Researcher: The target is the co-chaperonin GroES from Thermodesulfobacteriota: MAIKPLSDKVLLKPIKTPETTKGGIIIPETAHTEAGSAQEGEVLAVGNGRLQMDGSVIPLIAKKGDRVVYIDYGGTEVNVEGEDCLILQEAAILAILES

The starting antibody Fv, numbered sequentially along each chain, is: VH: EVQLQQSGPELVKPGASVKISCKASGYSFLDYYMNWVKQSHGKSLEWIGDILPSIAFPSYNQKFKARATLTVDKSSSTAYMELRSLTSEDSAVYYCVKSNSGGGDGLLMDVWGTGTTVTVSS VL: DIVMTQSPASLAVSLGQRATISCRASKSLEHRGKNYLHWYQQKPGQPPKLLIYLASNLHSGVPVRFSGSGSGTDFTLNIHPVEEEDVATYYCQHDDPYSTTFGSGTKLEIK

Co-folded model of the target and the binder:
């Protein structure tokens, strides 16, 4: 099943921190477990664009396959084939990581 | 060396379905989109869709959306394309194609499979 | 969808001369300062292979006699000097966030 975000929405897969301890390795609890913390993710799909007052549509800047830094507030969690994903506005994307 | 080995030729009747396999090796199968592309004899190339194997997330060309299904088997590093309700216009060579990851340069179709010829005959 | 128009449909070029292949898109392919237009070569009996990405960048292993140029809606692939091994069909492809589309192809022959 495919998910198509609408308008200015982006579907992304968060890039997770290392898993919890295994064999004695401790994963520190971060100070930013709250909403609004910056995180990394991969863009899986993008909406058609922002509708303007004059009826025109501005395409999104983000593209499928981008690795991004985003702030997670106002996003909606969705499960895609057993993986936790997020739908949020493109405005919540702060940066596109370039290689 | 990256290789995409496809299943052999298919001869099918109109109205039937076909399922083509694409076995990947030489790279991290889960991390790169797998595309499917149709090439009719004497015609240009048509993108059917792609799938990200890590989460089995497919996207489809609108033209094929009602009849195509893209799947993966993560444990065998194999991608599949099923095409239903075949007509003579579906007679073509079908390629699986690995994309590079994003990074601002796009999802480049850098490695092409061996091709699978599908012939639809009455 | 974006329509990709290639011209000519075929051309014959003498060895050592320049081949020029044109690709036009129905709307701009520019996004974030880059032109998402790629070129592929398909020799007879083989799958296509990537030649040029983002309008002008040569893919690894591609000879420098291939070059790409253009922006927005109009793009050109140049082959100079043309060699016998360049007999092939050439396709442009636009890489779109919503789908991808190939041009109709240009067949190059040696005259």
């Amino acid at each position: 099943m495919a998910i198509k975000p609408l308008s200015d929405k982006v579907l992304l897969k968060p890039i997770k921190t290392p898993e919890t301890t295994k064999g004695g390795i401790i994963i520190p609890e971060t100070a930013h477990t709250e909403a609004g913390s910056a995180q990394e993710g991969e863009v899986l799909a993008v909406g058609n664009g922002r509708l303007q007052m004059d009826g025109s549509v501005i395409p999104l800047i983000a593209k499928k396959g981008d690795r991004v830094v985003y702030i997670d507030y106002g996003g909606t969690e969705v499960n895609v084939e057993g993986e936790d994903c997020l739908i949020l506005q493109e405005a919540a994307i702060l940066a596109i990581l370039e290689s | 060396e990256v290789q995409l080995q496809q299943s052999g030729p298919e001869l099918v009747k109109p109205g039937a379905s076909v399922k083509i396999s694409c076995k990947a090796s030489g790279y991290s199968f889960l991390d790169y989109y797998m595309n499917w592309v149709k090439q009719s004899h004497g015609k240009s190339l048509e993108w059917i869709g792609d799938i990200l194997p890590s989460i089995a997330f497919p996207s489809y060309n609108q033209k094929f959306k009602a009849r195509a299904t893209l799947t993966v088997d993560k444990s065998s590093s194999t991608a599949y394309m099923e095409l239903r309700s075949l007509t003579s216009e579906d007679s073509a060579v079908y390629y699986c194609v690995k994309s590079n990851s994003g990074g601002g340069d796009g999802l480049l179709m850098d490695v092409w499979g061996t091709g699978t010829t599908v012939t639809v005959s009455s | 969808d974006i329509v990709m128009t290639q011209s000519p449909a075929s051309l014959a070029v003498s060895l050592g001369q320049r081949a020029t292949i044109s690709c036009r898109a129905s709307k701009s392919l520019e996004h974030r300062g880059k032109n998402y237009l790629h070129w592929y070569q398909q020799k007879p009996g083989q799958p296509p292979k990537l030649l040029i990405y983002l309008a002008s960048n040569l893919h690894s292993g591609v000879p420098v006699r291939f070059s790409g140029s253009g922006s927005g809606t109009d793009f050109t692939l140049n082959i100079h000097p043309v060699e016998e091994e360049d007999v092939a069909t050439y396709y442009c492809q636009h890489d779109d966030p919503y789908s991808t589309t190939f041009g109709s192809g240009t067949k190059l022959e040696i005259k």

Where does it sit?

Modeller: All structures and binding changes here come from prediction, with nothing measured at the bench. The heavy-chain loops cover target L11, K13, L44, A45, K64, G65 and V80 to E83. The light-chain loops lie along target V46 to N48, I61, K63, D66 and I96.

Researcher: What does light-chain R32V do?

Modeller: Predicted affinity falls. In CDR-L1, R32 forms a salt bridge with target D66, hydrogen-bonds to the I61 backbone and rests against I61 and I96. Valine lacks the reach and charge, which may be why the mutant has no reliable placement.

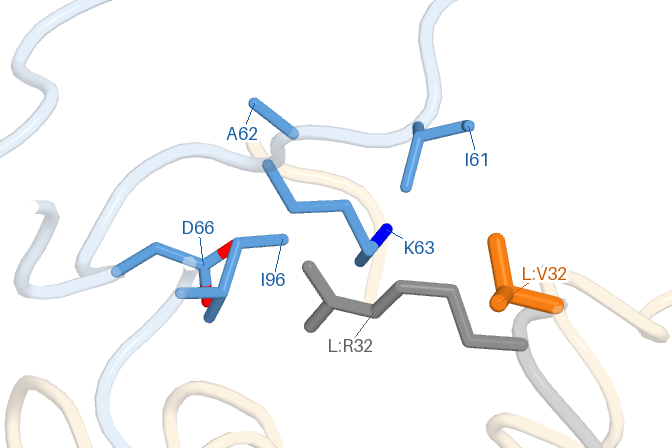
Light-chain R32V near target I61, D66 and I96, with the old side chain gray, the new one orange and target residues blue. Only one of the repeated predictions is pictured each time, with dashes for its possible hydrogen bonds; the discussion ignores those that don't recur across predictions.

Researcher: And heavy-chain I55V + light-chain Y36F?

Modeller: The pair is predicted to be advantageous and becomes the parent. V55 in CDR-H2 still touches target K13, L44 and E83, and F36 in CDR-L1 still touches K63. Elsewhere, heavy-chain Y33 gains a hydrogen bond to the target V43 backbone and heavy-chain K74 pairs with target E83, while light-chain Y98 loses its bond to target N48. Slimmer side chains may let the loops settle, but neither replacement can be credited alone.

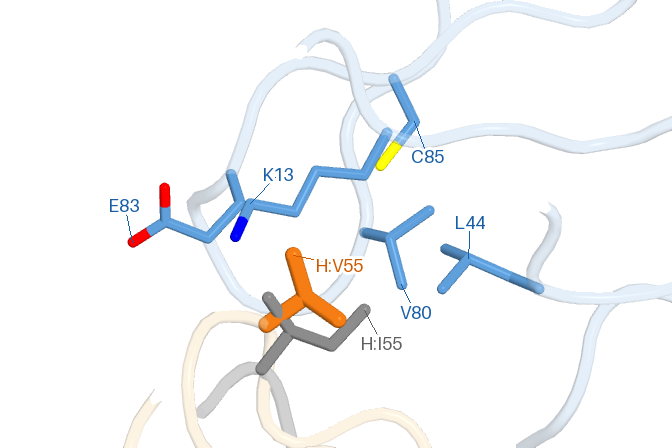
Heavy-chain I55V beside target K13, L44 and E83.

Researcher: How about light-chain H31W?

Modeller: It is less likely to bind, by the model. This CDR-L1 histidine hydrogen-bonds to the target I61 backbone and nestles against I61 and K63. Tryptophan gives no dependable pose, perhaps because its larger ring cannot fit the same way.

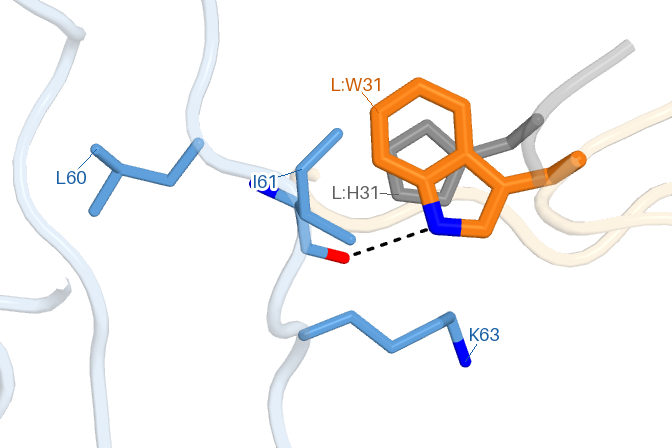
Light-chain H31W with target L60, I61 and K63.

Researcher: What about heavy-chain F57I + L107F?

Modeller: Predicted affinity falls sharply. F57 in CDR-H2 covers a hydrophobic patch of target I3, L11, L44, A45 and V80, while L107 in CDR-H3 lies against K64 and G65. The mutant cannot be placed with confidence. Lost coverage at 57, crowding at 107, or both could be responsible.

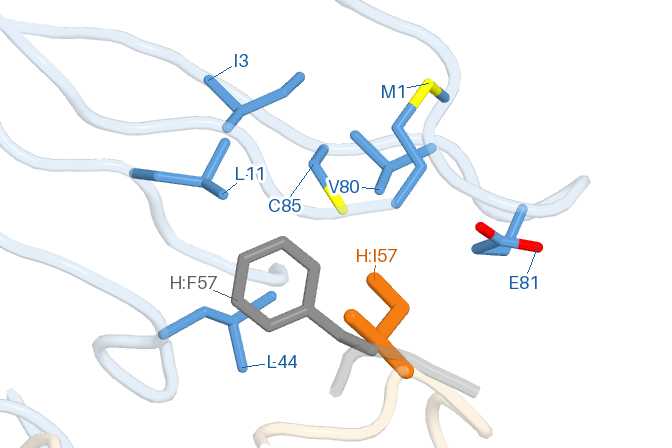
Heavy-chain F57I among target I3, L11, L44 and V80.

Researcher: What happens with heavy-chain D50S?

Modeller: It is predicted to be severely damaging. D50 in CDR-H2 forms a salt bridge with target K64. Short, neutral serine cannot balance that lysine's charge, a likely reason that no convincing complex emerges.

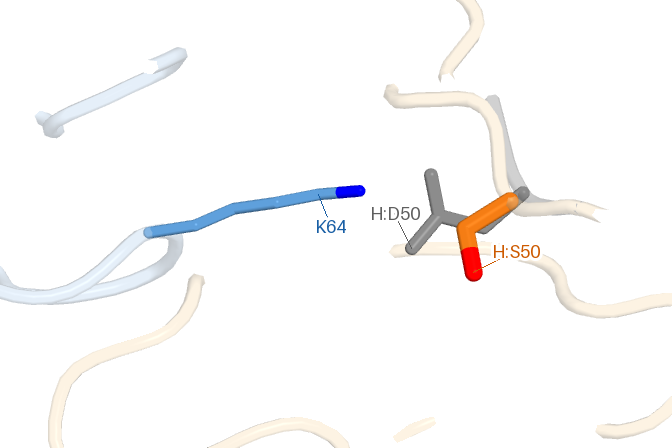
Heavy-chain D50S, laid onto the parent's pose, with target K64.

Researcher: And heavy-chain S54P + S101Y?

Modeller: By the model, this mutant is far less likely to bind. S54 in CDR-H2 hydrogen-bonds to target K13, and S101 in CDR-H3 grazes E42 and G65. Proline removes a hydroxyl and constrains the backbone, while tyrosine adds bulk. Either could account for the now uncertain pose.

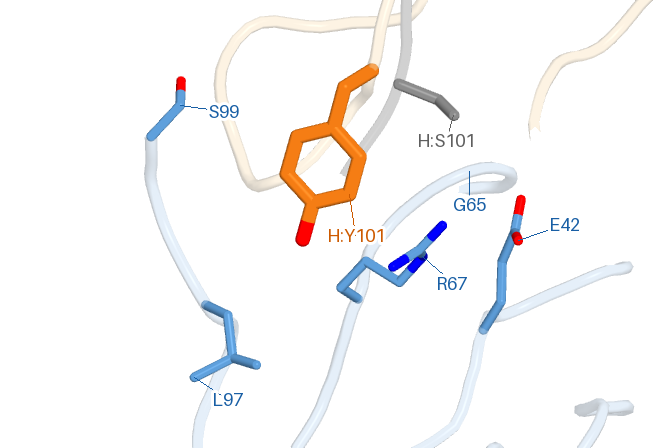
Heavy-chain S101Y near target E42, G65 and R67.

Researcher: How does light-chain P97N fare?

Modeller: Predicted affinity rises, and this becomes the parent. The CDR-L3 proline only leans on target K63. Asparagine keeps that contact, adds V46 and hydrogen-bonds to the K64 backbone, which proline's ring cannot do. That plausibly outweighs heavy-chain L107 slipping off target G65.

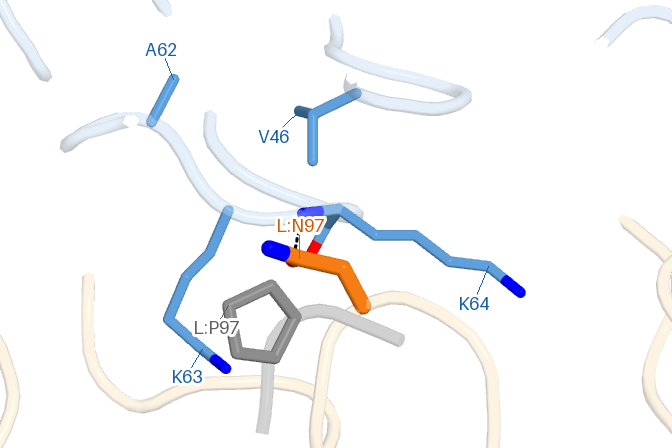
Light-chain P97N with target V46, K63 and K64.

Researcher: What about heavy-chain A56N?

Modeller: It is predicted to be tolerated, with no gain, so the parent stands. Both residues touch target E81 from CDR-H2, and the amide finds no new partner.

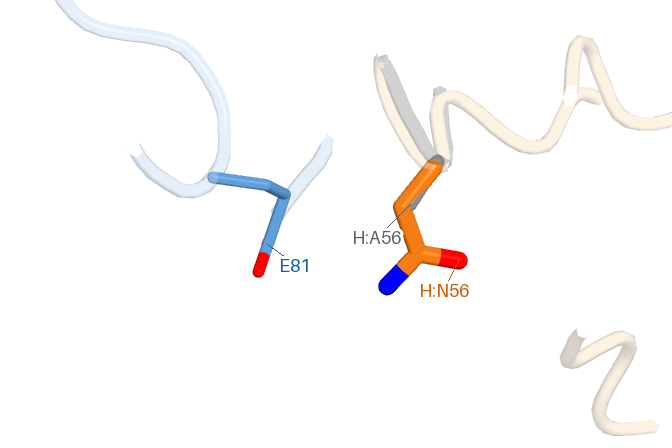
Heavy-chain A56N beside target E81.

Researcher: And heavy-chain S59T?

Modeller: Predicted affinity holds about level, so it is not adopted. Threonine keeps the hydroxyl, and with it this CDR-H2 position's hydrogen bond to target K64. Light-chain N97 loses touch with target K63 and light-chain Y98 loses its bond to target G47, at no evident cost.

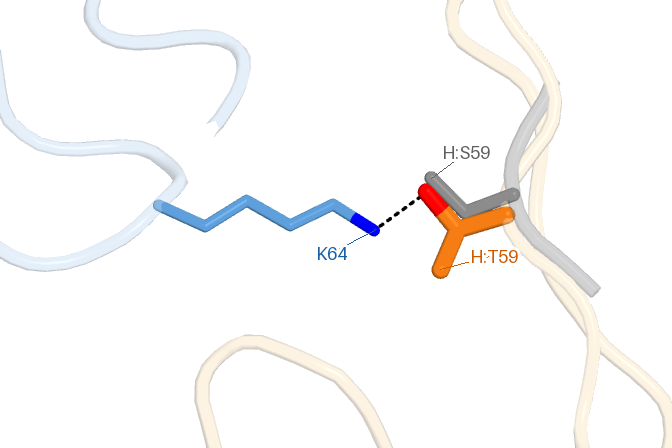
Heavy-chain S59T beside target K64.

Researcher: What does light-chain Y98V do?

Modeller: The model finds it about as likely to bind, and the parent is unchanged. Y98 in CDR-L3 rests on target V46 and hydrogen-bonds to the G47 backbone. Valine makes no consistent contact, so those interactions seem dispensable.

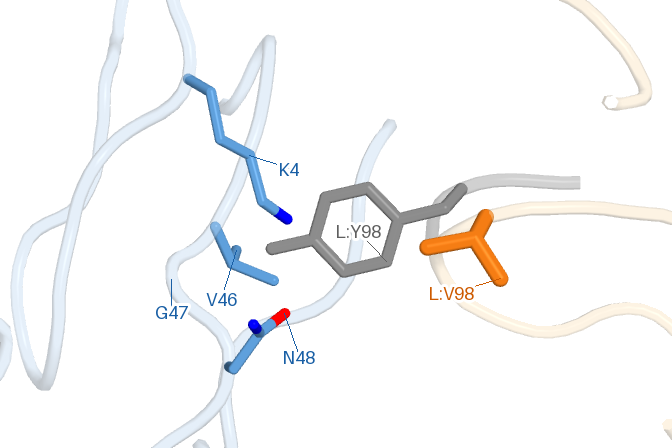
Light-chain Y98V near target V46, G47 and N48.

Researcher: And light-chain Y98I?

Modeller: That is predicted to be damaging. Isoleucine gives up the same tyrosine contacts and merely brushes target N48. The contacts do not explain why it does worse than valine.

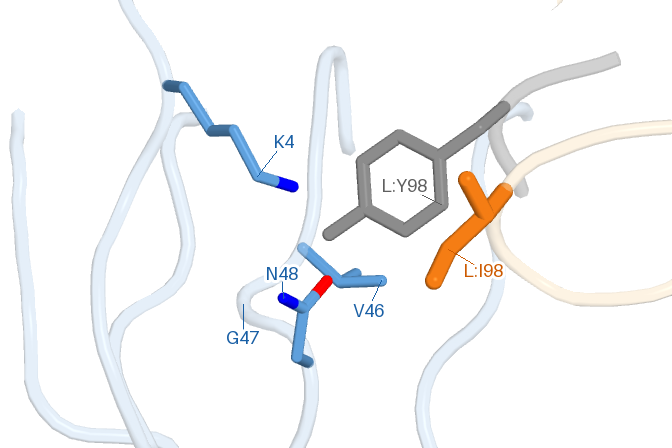
Light-chain Y98I near target V46, G47 and N48.

Researcher: How about heavy-chain Y33W?

Modeller: It is more likely to bind, by the model, and becomes the parent. The CDR-H1 tyrosine lies against target K64. Tryptophan keeps that, extends to L44 and hydrogen-bonds to E42, so a broad ring carrying a donor seems to suit this mixed surface. Heavy-chain V55 shifts from target L44 to V80, and heavy-chain L107 regains target G65.

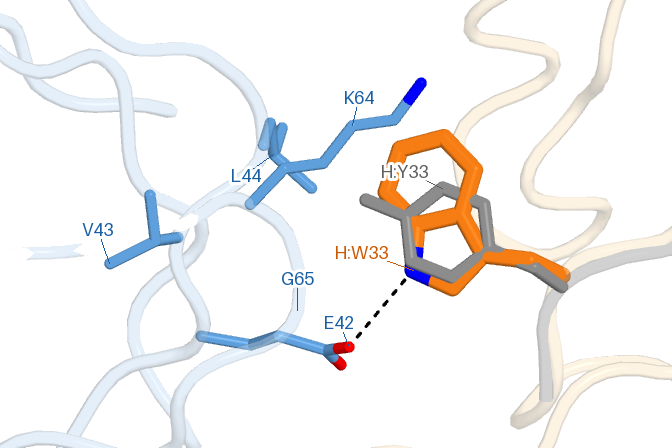
Heavy-chain Y33W with target E42, L44 and K64.

Researcher: What happens with heavy-chain D50N?

Modeller: Predicted affinity falls steeply. Asparagine has nearly aspartate's shape but cannot form the salt bridge with target K64, and no trustworthy pose results. Taken with serine, this suggests that the negative charge itself matters.

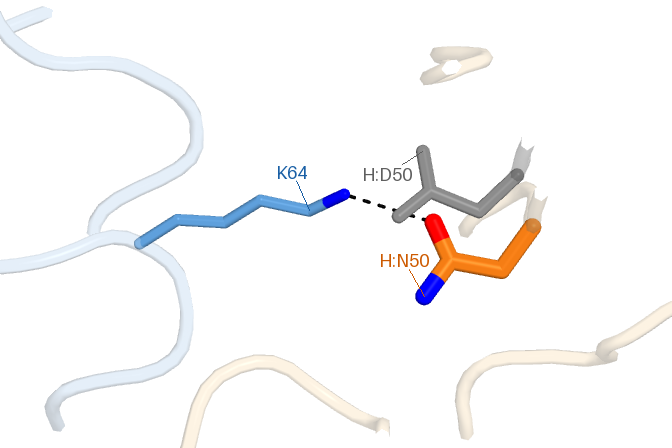
Heavy-chain D50N beside target K64.

Researcher: And heavy-chain W33V?

Modeller: The replacement is predicted to be very damaging. Tryptophan's contacts with target E42, L44 and K64 disappear, and heavy-chain V55 leaves target V80. Valine is probably too short to reach a surface that both aromatic residues touch.

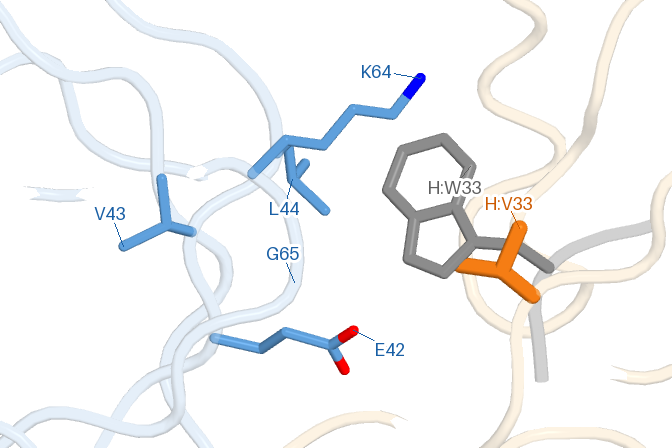
Heavy-chain W33V with target E42, L44 and K64.

Researcher: What about heavy-chain S59Y + light-chain R32Y?

Modeller: The model makes this mutant less likely to bind. Y59 trades the hydrogen bond to target K64 for one to the I3 backbone. Y32 touches target P59 and I61 and bonds to the P59 backbone, but loses the D66 salt bridge, the I61 bond and the I96 contact. Light-chain H31 and Y98 gain bonds to the target backbone, while heavy-chain F57 leaves target A45 and light-chain D95 loses its backbone bond to target K63. A cost from removing arginine would fit R32V, though the two replacements cannot be separated.

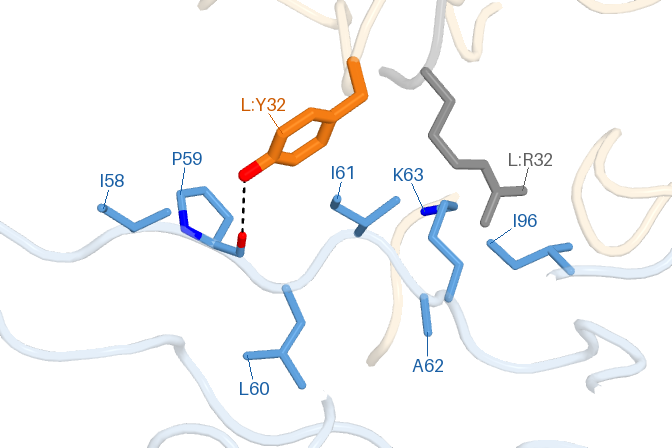
Light-chain R32Y near target P59, I61 and I96.

Researcher: How does light-chain Y98R fare?

Modeller: It is predicted to be tolerated but no better, so the parent stays. Arginine exchanges tyrosine's contacts with target V46 and G47 for a hydrogen bond to N48, and brings its positive charge near target K4. These effects may cancel.

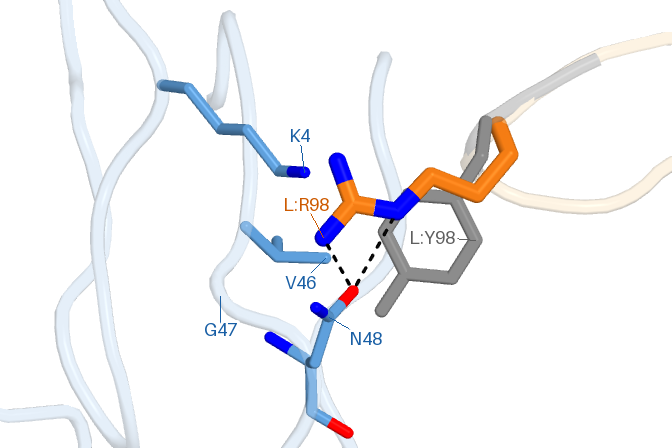
Light-chain Y98R near target K4, V46 and N48.

Researcher: Which design comes out best overall?

Modeller: The one with heavy-chain Y33W + I55V and light-chain Y36F + P97N. Its modelled interface is confident, and it is predicted to bind far better than the start: VH: EVQLQQSGPELVKPGASVKISCKASGYSFLDYWMNWVKQSHGKSLEWIGDILPSVAFPSYNQKFKARATLTVDKSSSTAYMELRSLTSEDSAVYYCVKSNSGGGDGLLMDVWGTGTTVTVSS VL: DIVMTQSPASLAVSLGQRATISCRASKSLEHRGKNFLHWYQQKPGQPPKLLIYLASNLHSGVPVRFSGSGSGTDFTLNIHPVEEEDVATYYCQHDDNYSTTFGSGTKLEIK

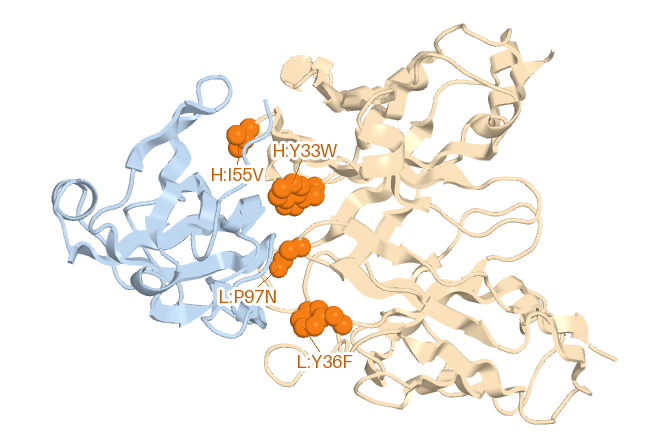
The whole final complex, with the target pale blue, the binder pale orange and side chains that differ from the start as orange spheres.

Researcher: So what does this target want from a binder?

Modeller: The predictions favor surrounding target K64 with a negative charge at heavy-chain 50, a large aromatic at heavy-chain 33, preferably tryptophan, and asparagine at light-chain 97 to bond with its backbone. They also favor light-chain R32 for target D66 and light-chain H31 for target I61.

On evidence from paired replacements only, they favor heavy-chain V55 with light-chain F36, and keeping heavy-chain F57 on the hydrophobic patch along with heavy-chain S54, S101 and L107. There is some latitude at heavy-chain 56, between serine and threonine at heavy-chain 59, and at light-chain 98, though not for isoleucine there. They argue against neutralizing heavy-chain D50, shrinking heavy-chain W33 or light-chain R32, and putting tryptophan at light-chain 31.